Client: The target is a DUF4426 domain-containing protein from Gammaproteobacteria: MLKYAMALLFSLLAALPASAEQVQKAGKYNVHYAAFGSTFITPEIARTYDITRSRYVGLVNITVIDTSLPGDETHAVAIEIQGTARNLLGNIKELTFKEIREGTAIYYIAEVNHRNEETFTFDISVSNSQGLKSDLSFKQKFFVD

The starting design is a 63-residue minibinder: MKFYFLRIFFSIVPQLQEQIEELRKKDGIVKKKQKHDGKIYELIIIYEDGRFHPTLKEIKENQ

Backbone model:
Amino acid sequence: MLKYAMALLFSLLAALPASAEQVQKAGKYNVHYAAFGSTFITPEIARTYDITRSRYVGLVNITVIDTSLPGDETHAVAIEIQGTARNLLGNIKELTFKEIREGTAIYYIAEVNHRNEETFTFDISVSNSQGLKSDLSFKQKFFVD
Amino acid sequence: MKFYFLRIFFSIVPQLQEQIEELRKKDGIVKKKQKHDGKIYELIIIYEDGRFHPTLKEIKENQ
């Protein structure tokens, strides 16, 4: 009885959204990544940072945090970044990342034109002069809405 | 402060993906609060007329 209860709990725990943090560790660095439609950014924020807000444009953000530093504050670092978006037909778009600084936070945001229900695989490489070297890959489906 | 943090969107919106999927099926509203730098912000997302409408506002504790 207890063995089956533990296996069930373990299986349920593995299905929980704990894996939805969207972070990849690279030594002392955490590479945070996210993607969603640009219309989820408010018009004011989009204008402030010159972000295209369109039902046909998705956003990809990369943020890198140095976790070796003490304290409660976020230790964002600047990076070298490049990447591609590949759809299910194999068409490839090169990503252009814009660096946005907001206080101590540093974001790298790319804009991706898309069709309704188009799924991209993103392949992104990040590096710095302090030993960061990380390649990440993830998928995102975008909607025209 | 009029300036809103981009972190709020890139932190919260991915967490709301399932709720956003439900909004596409049935018009509605989702809300999520996040504390940032001692202040509370609320992201409100409305699905109406085939479009999503986000609003971000600061919540005063005494309101």

What does the site look like?

Consultant: Every structure and outcome here comes from comparing computed models, not from measurement. The binder lays a helix across a largely hydrophobic surface that includes target Phe36, Phe40, Ile45, Tyr49 and Tyr107. The binder's strands also reach target Phe40, and the site includes the acidic target residues Glu102 and Asp145. Each trial is judged against the working design, the best one so far.

Client: What does K2R/R24K do?

Consultant: It gives a poorer predicted binder. Binder Lys2, in a loop, only grazes target Glu44, and Arg2 has no steady contact. On the helix, Lys24 keeps Arg24's salt bridge to target Asp145 but loses its packing against target Phe143. The backbone-to-backbone hydrogen bond between binder Phe52 and target Asp145 also goes. Charge alone may not be enough at position 24, though the two mutations are not separated.

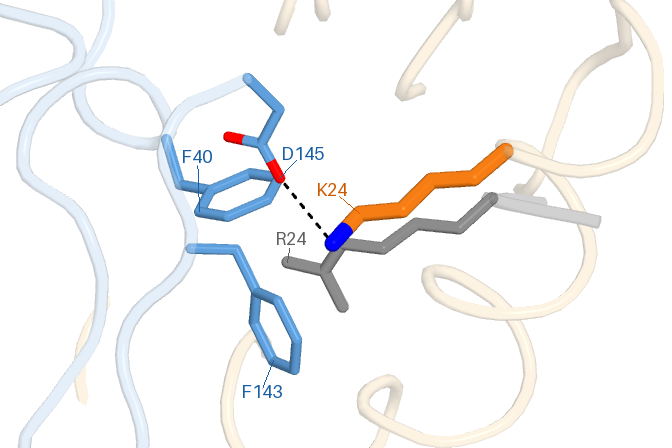
R24K, with the old side chain gray, the new one orange, and target Phe40, Phe143 and Asp145 blue. Here and below, any dashes link polar atoms that lie close in one sampled model; the text follows the consensus of the predictions, so the two can differ.

Client: And aromatics at those positions, K2Y/R24W?

Consultant: The calculation strongly disfavors them. The binder cannot be placed reliably, so there are no new contacts to read. Tryptophan cannot form Arg24's salt bridge, which is a plausible cost, but Tyr2 may contribute too.

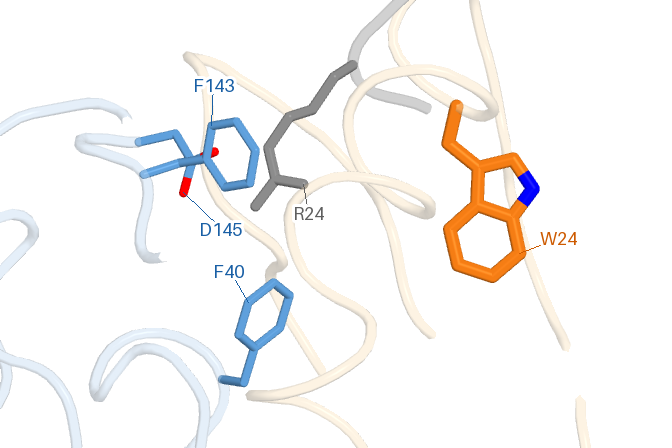
R24W, with the variant laid onto the earlier design's pose, beside target Phe40, Phe143 and Asp145.

Client: How about I20L, on the helix?

Consultant: Predicted binding is about the same, so Ile20 stays. Both side chains rest against target Phe40, which seems to accept either aliphatic shape from this position.

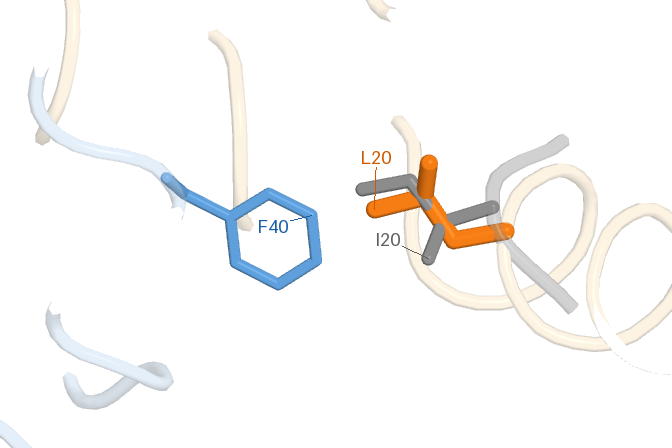
I20L beside target Phe40.

Client: What comes of L6D/G50A?

Consultant: The pair is predicted to impair binding severely, and no dependable pose emerges. Binder Leu6, early in the helix, normally nestles among target Ile45, Tyr49, Ile51, Ile100 and Tyr107, whereas loop residue Gly50 only brushes target Arg55 and Asp145. Burying a carboxylate in a hydrophobic pocket is costly, so Asp6 is the likelier cause, although this trial does not isolate it.

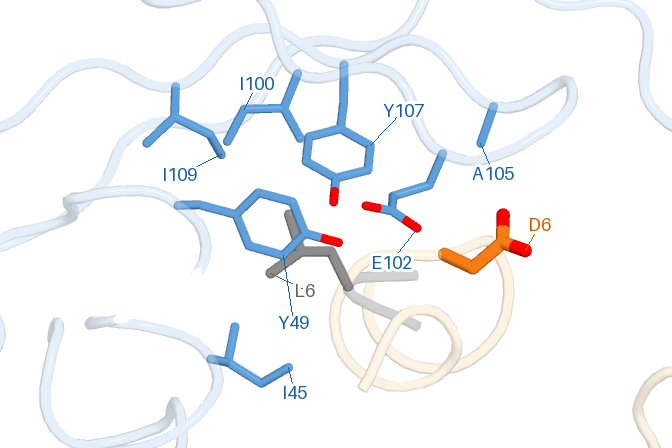
L6D with target Ile45, Tyr49, Ile100, Glu102 and Tyr107 among its neighbors.

Client: What about F5Y, at the start of the helix?

Consultant: It makes a better predicted binder and joins the working design. Binder Phe5 lies against target Glu102, while Tyr5 packs against target Ile45 and has a backbone hydrogen bond with Glu102. Tyrosine keeps the ring and adds a hydroxyl, but the gain may come from how the residue is seated, since no bond to that hydroxyl is evident.

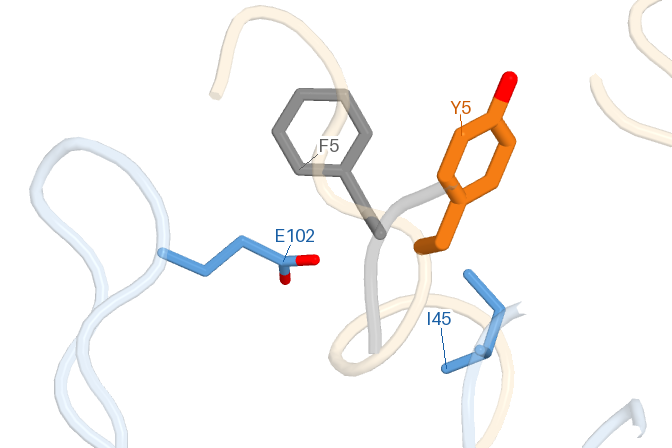
F5Y with target Ile45 and Glu102.

Client: How does P14V, within the helix, fare?

Consultant: It is a far poorer predicted binder, with no trustworthy placement on the target. Binder Pro14 sits against target Phe36. Proline offers a compact ring and also constrains the backbone, so valine may fail to supply either the contact or the local helix shape.

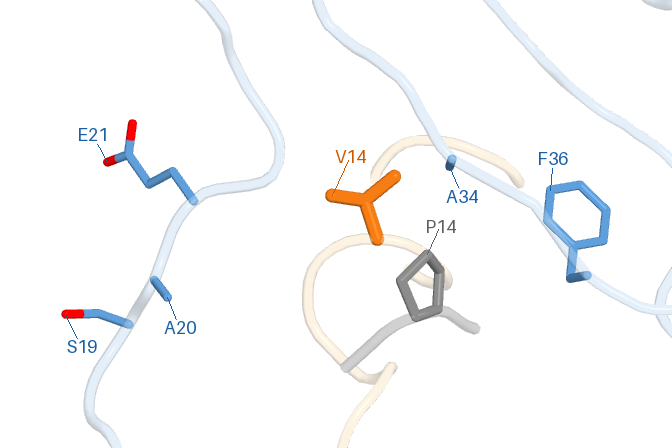
P14V with target Ser19, Ala20, Glu21, Ala34 and Phe36.

Client: And F10I, a turn earlier?

Consultant: The calculation disfavors it. Binder Phe10 contacts Phe36, Asn61 and Ile109 on the target's strands. Ile10 keeps Asn61 and picks up target Tyr107, but loses Phe36 and Ile109. The shorter, branched side chain probably cannot span the surface that the flat ring covers.

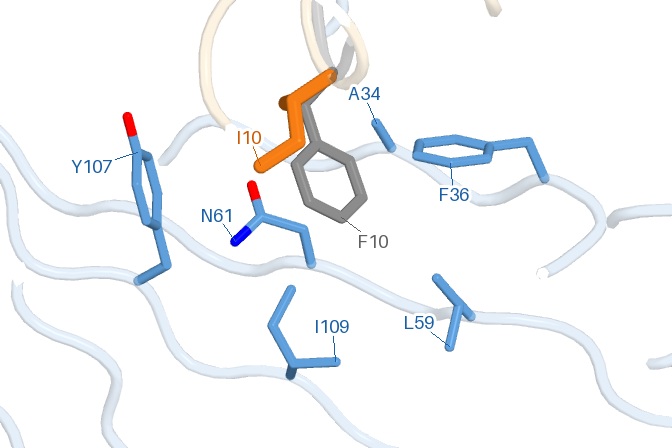
F10I with target Ala34, Phe36, Leu59, Asn61, Tyr107 and Ile109.

Client: What happens with V13L?

Consultant: It is predicted to impair binding. Like Val13, Leu13 reaches from the helix to target Phe36 and Phe40, but neighboring binder Pro14 loses its contact with Phe36. The extra length may hold that part of the helix away from the target.

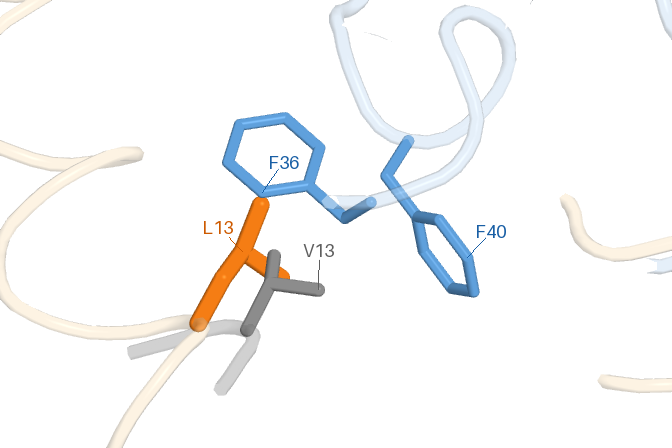
V13L beside target Phe36 and Phe40.

Client: And S11K/V13F, both on the helix?

Consultant: That is a much poorer predicted binder. Position 11 has no steady contact as serine or lysine. Phe13 still meets target Phe36 and Phe40, but the binder shifts. Its Phe9 gains target Phe36, while its Tyr5 loses the hydrogen bond with target Glu102 and its Leu6 loses target Ile51 and Ile100. The bulky ring may lever the helix partly out of its pocket.

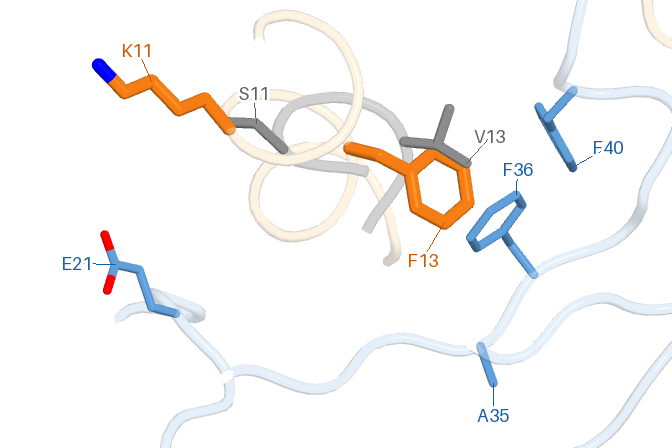
S11K/V13F with target Glu21, Ala35, Phe36 and Phe40.

Client: What does R7K do on the helix?

Consultant: The calculation has no real preference, and Arg7 stays. Lys7 gives up arginine's hydrogen bond and packing with target Thr74, but retains the packing and backbone hydrogen bond with target Tyr107. The Thr74 contact therefore looks dispensable.

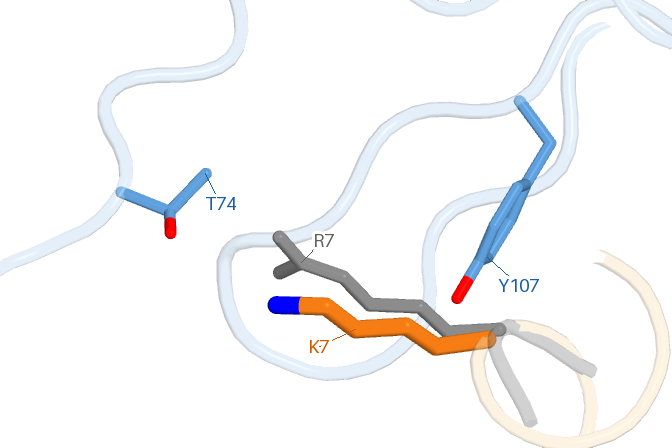
R7K with target Thr74 and Tyr107.

Client: How does I20L/R24I turn out?

Consultant: It is heavily disfavored by the calculation. Binder Leu20 still touches target Phe40 and Ile24 still touches target Phe143, but the salt bridge to target Asp145 is gone. Binder Glu21 gains contact with Phe143, and binder Phe52 trades its backbone-to-backbone bond with Asp145 for a different hydrogen bond. Since I20L alone is neutral in the earlier trial, suspicion falls on the loss of arginine.

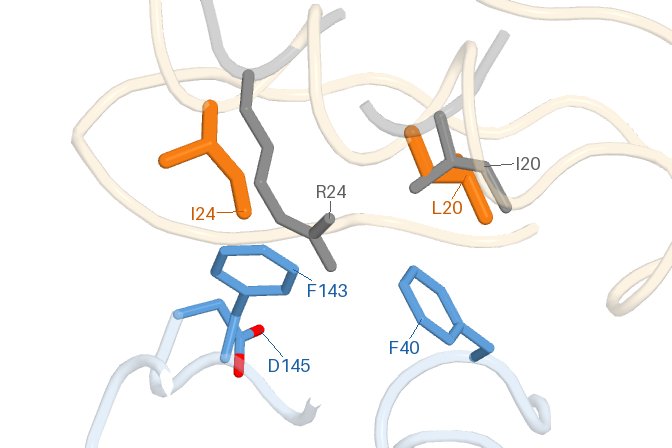
I20L/R24I with target Phe40, Phe143 and Asp145.

Client: What about G50Y, in the loop between binder strands?

Consultant: Predicted binding is essentially unchanged, so Gly50 remains. Glycine skims target Arg55 and Asp145, and tyrosine only skims target Val144 and Asp145. The ring apparently finds room but little to hold.

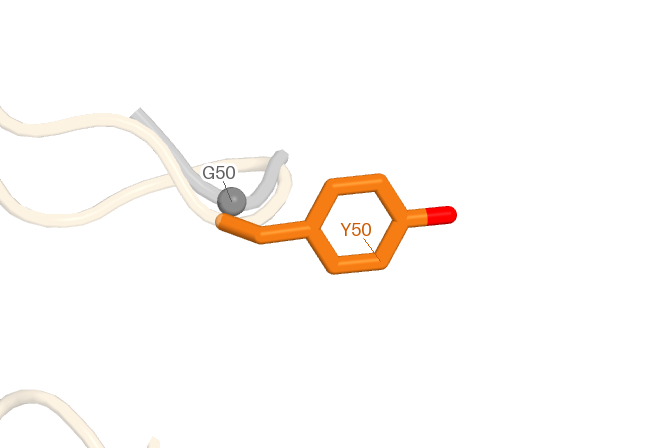
G50Y, with no target residue close enough to be drawn.

Client: And R24T by itself?

Consultant: This is a poorer predicted binder. Thr24 keeps contact with target Phe143 but has no salt bridge to target Asp145. Binder Phe52 again changes its hydrogen bonding to Asp145, and binder Leu6 loses target Ile100. Binder Glu21 gains packing with Phe143 and a salt bridge to target Lys141, evidently without making up the difference. This single mutation supports a role for arginine's combination of reach and charge.

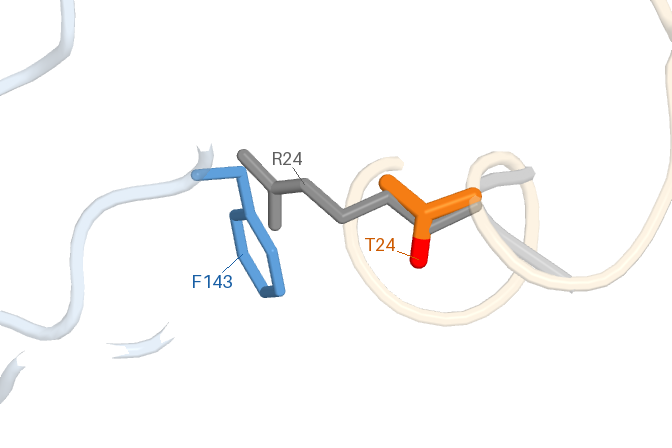
R24T beside target Phe143, with the old binder laid onto the new pose.

Client: What does S11K do alone?

Consultant: It is neither favored nor disfavored by the calculation, and Ser11 stays. Neither residue makes a lasting target contact. That points to Phe13 as the main problem in S11K/V13F.

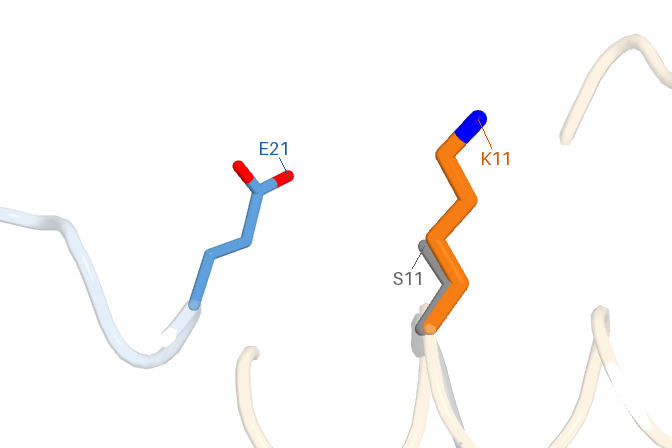
S11K with target Glu21.

Client: How about I45L, on the binder's second strand?

Consultant: It is predicted to improve binding, and the working design now carries F5Y/I45L. Binder residue 45 presses against target Phe40 before and after, so the contacts do not explain the gain. Leucine's different branching may simply fit the ring better.

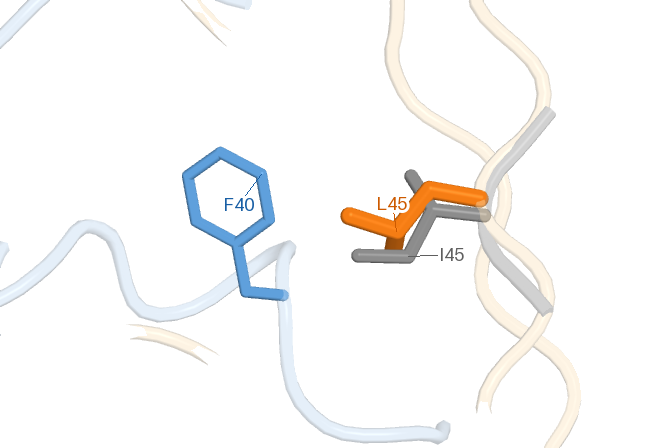
Binder I45L beside target Phe40.

Client: What is the result for L6N?

Consultant: A far poorer predicted binder. Leu6 fills the pocket of target Ile45, Tyr49, Ile51, Ile100 and Tyr107, whereas Asn6 makes only glancing contact with target Tyr107 and Ile109. Binder residues 5, 6 and 7 all lose their backbone hydrogen bonds with target Glu102, although binder Phe10 gains target Leu59. Asparagine is uncharged, so polarity alone seems enough to unseat this anchor, in keeping with L6D/G50A.

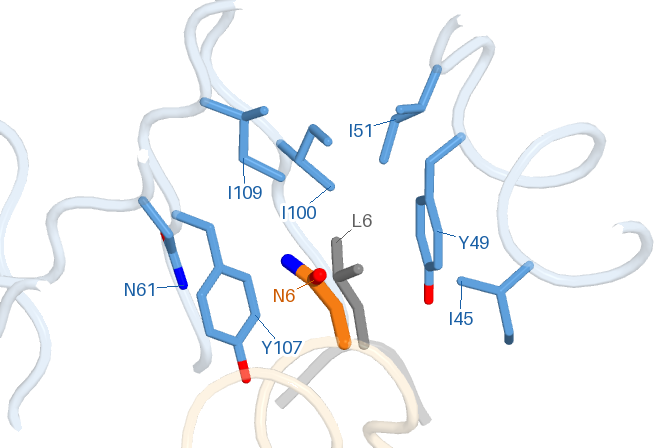
L6N with target Ile45, Tyr49, Ile51, Asn61, Ile100, Tyr107 and Ile109.

Client: How does P14V behave now that Leu45 is present?

Consultant: Again the calculation strongly disfavors it. Val14 touches target Gln22 in place of proline's partner, target Phe36. A flexible, polar side chain is probably a weak substitute for that aromatic surface.

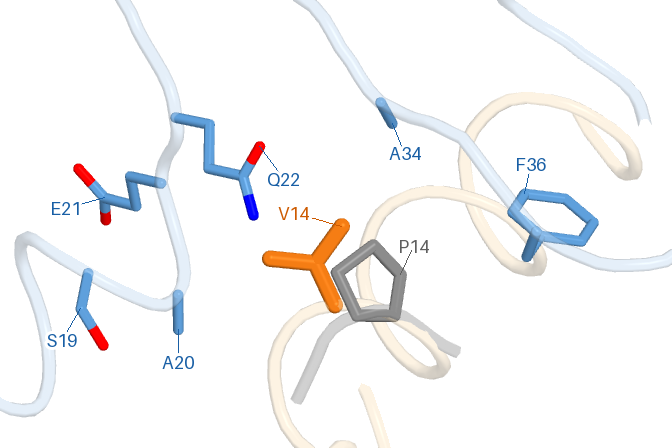
P14V with target Ser19, Ala20, Glu21, Gln22, Ala34 and Phe36.

Client: And Q19E/Y47R, on the helix and second strand?

Consultant: The pair is favored by the calculation, and both mutations enter the working design. Binder residue 19 has no steady target contact in either form, and Arg47 lacks even Tyr47's light touch on target Asp145. Binder Arg7 loses its backbone hydrogen bond with target Glu102, and binder Phe52 loses its backbone-to-backbone bond with Asp145, so neither bond appears essential. The contacts do not account for the improvement. The new charges might help the binder's fold or its overall electrostatics, and neither mutation can be credited alone.

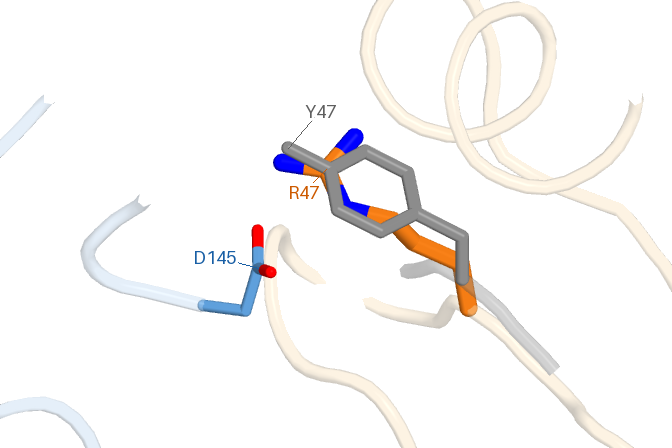
Y47R with target Asp145.

Client: What does P14V do on this working design?

Consultant: It is once more predicted to impair binding greatly, so Pro14 stays. Val14 loses target Phe36 and scarcely reaches target Ala34, while binder Phe10 gains target Tyr107. The same outcome on three backgrounds suggests that the preference for proline over valine belongs to the position itself.

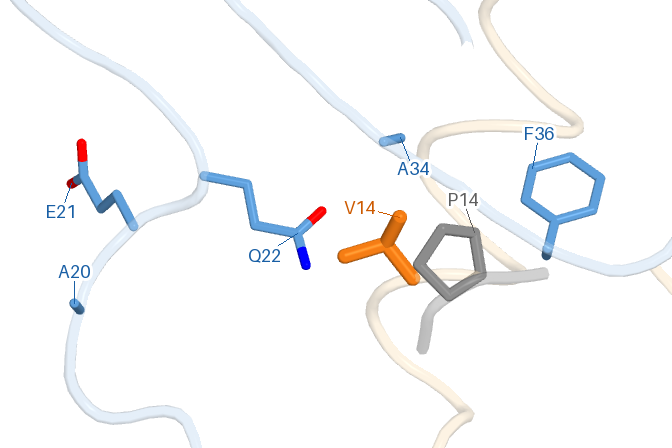
P14V with target Ala20, Glu21, Gln22, Ala34 and Phe36.

Client: Which design is best overall?

Consultant: The one carrying F5Y/Q19E/I45L/Y47R, a far better predicted binder than the start, with a confidently modelled interface. Its sequence is: MKFYYLRIFFSIVPQLQEEIEELRKKDGIVKKKQKHDGKIYELILIREDGRFHPTLKEIKENQ

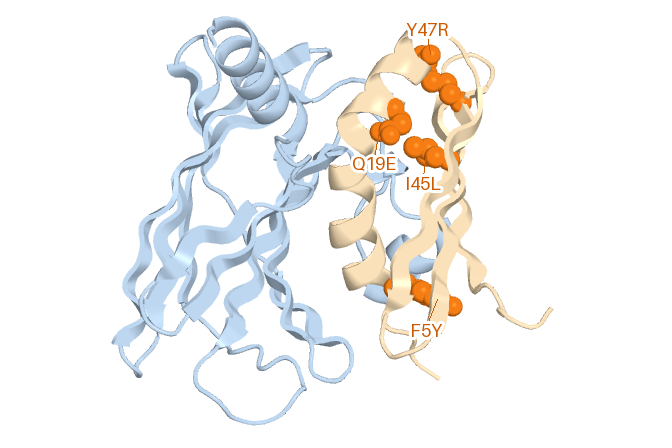
The whole final complex, with the target pale blue, the binder pale orange, and side chains that differ from the start as orange spheres.

Client: So what does this target want from a binder?

Consultant: The predictions favor a closely fitted hydrophobic helix face. Binder Leu6 fills the pocket around target Tyr49, Ile100 and Tyr107, and aromatic Phe10 spans target Phe36, Asn61 and Ile109. Compact Val13 and Pro14 sit against target Phe36, and tyrosine is preferred to phenylalanine at position 5. Target Phe40 gathers binder Phe9, Val13, Ile20, Leu45, Phe52 and Pro54, with leucine preferred to isoleucine at 45 and either accepted at 20. The roles of Phe9, Phe52 and Pro54 rest on modelled contacts alone. At position 24 the calculation favors arginine, which both lies against target Phe143 and pairs with target Asp145.

The predictions argue against polar residues at binder position 6, isoleucine at 10, extra bulk at 13, valine at 14 and removing the charge at 24. Positions 7, 11 and 50 tolerate the single mutations tried, without gain. Glu19 and Arg47 are favored as a pair despite having no steady target contact, so positions outside the interface deserve attention too.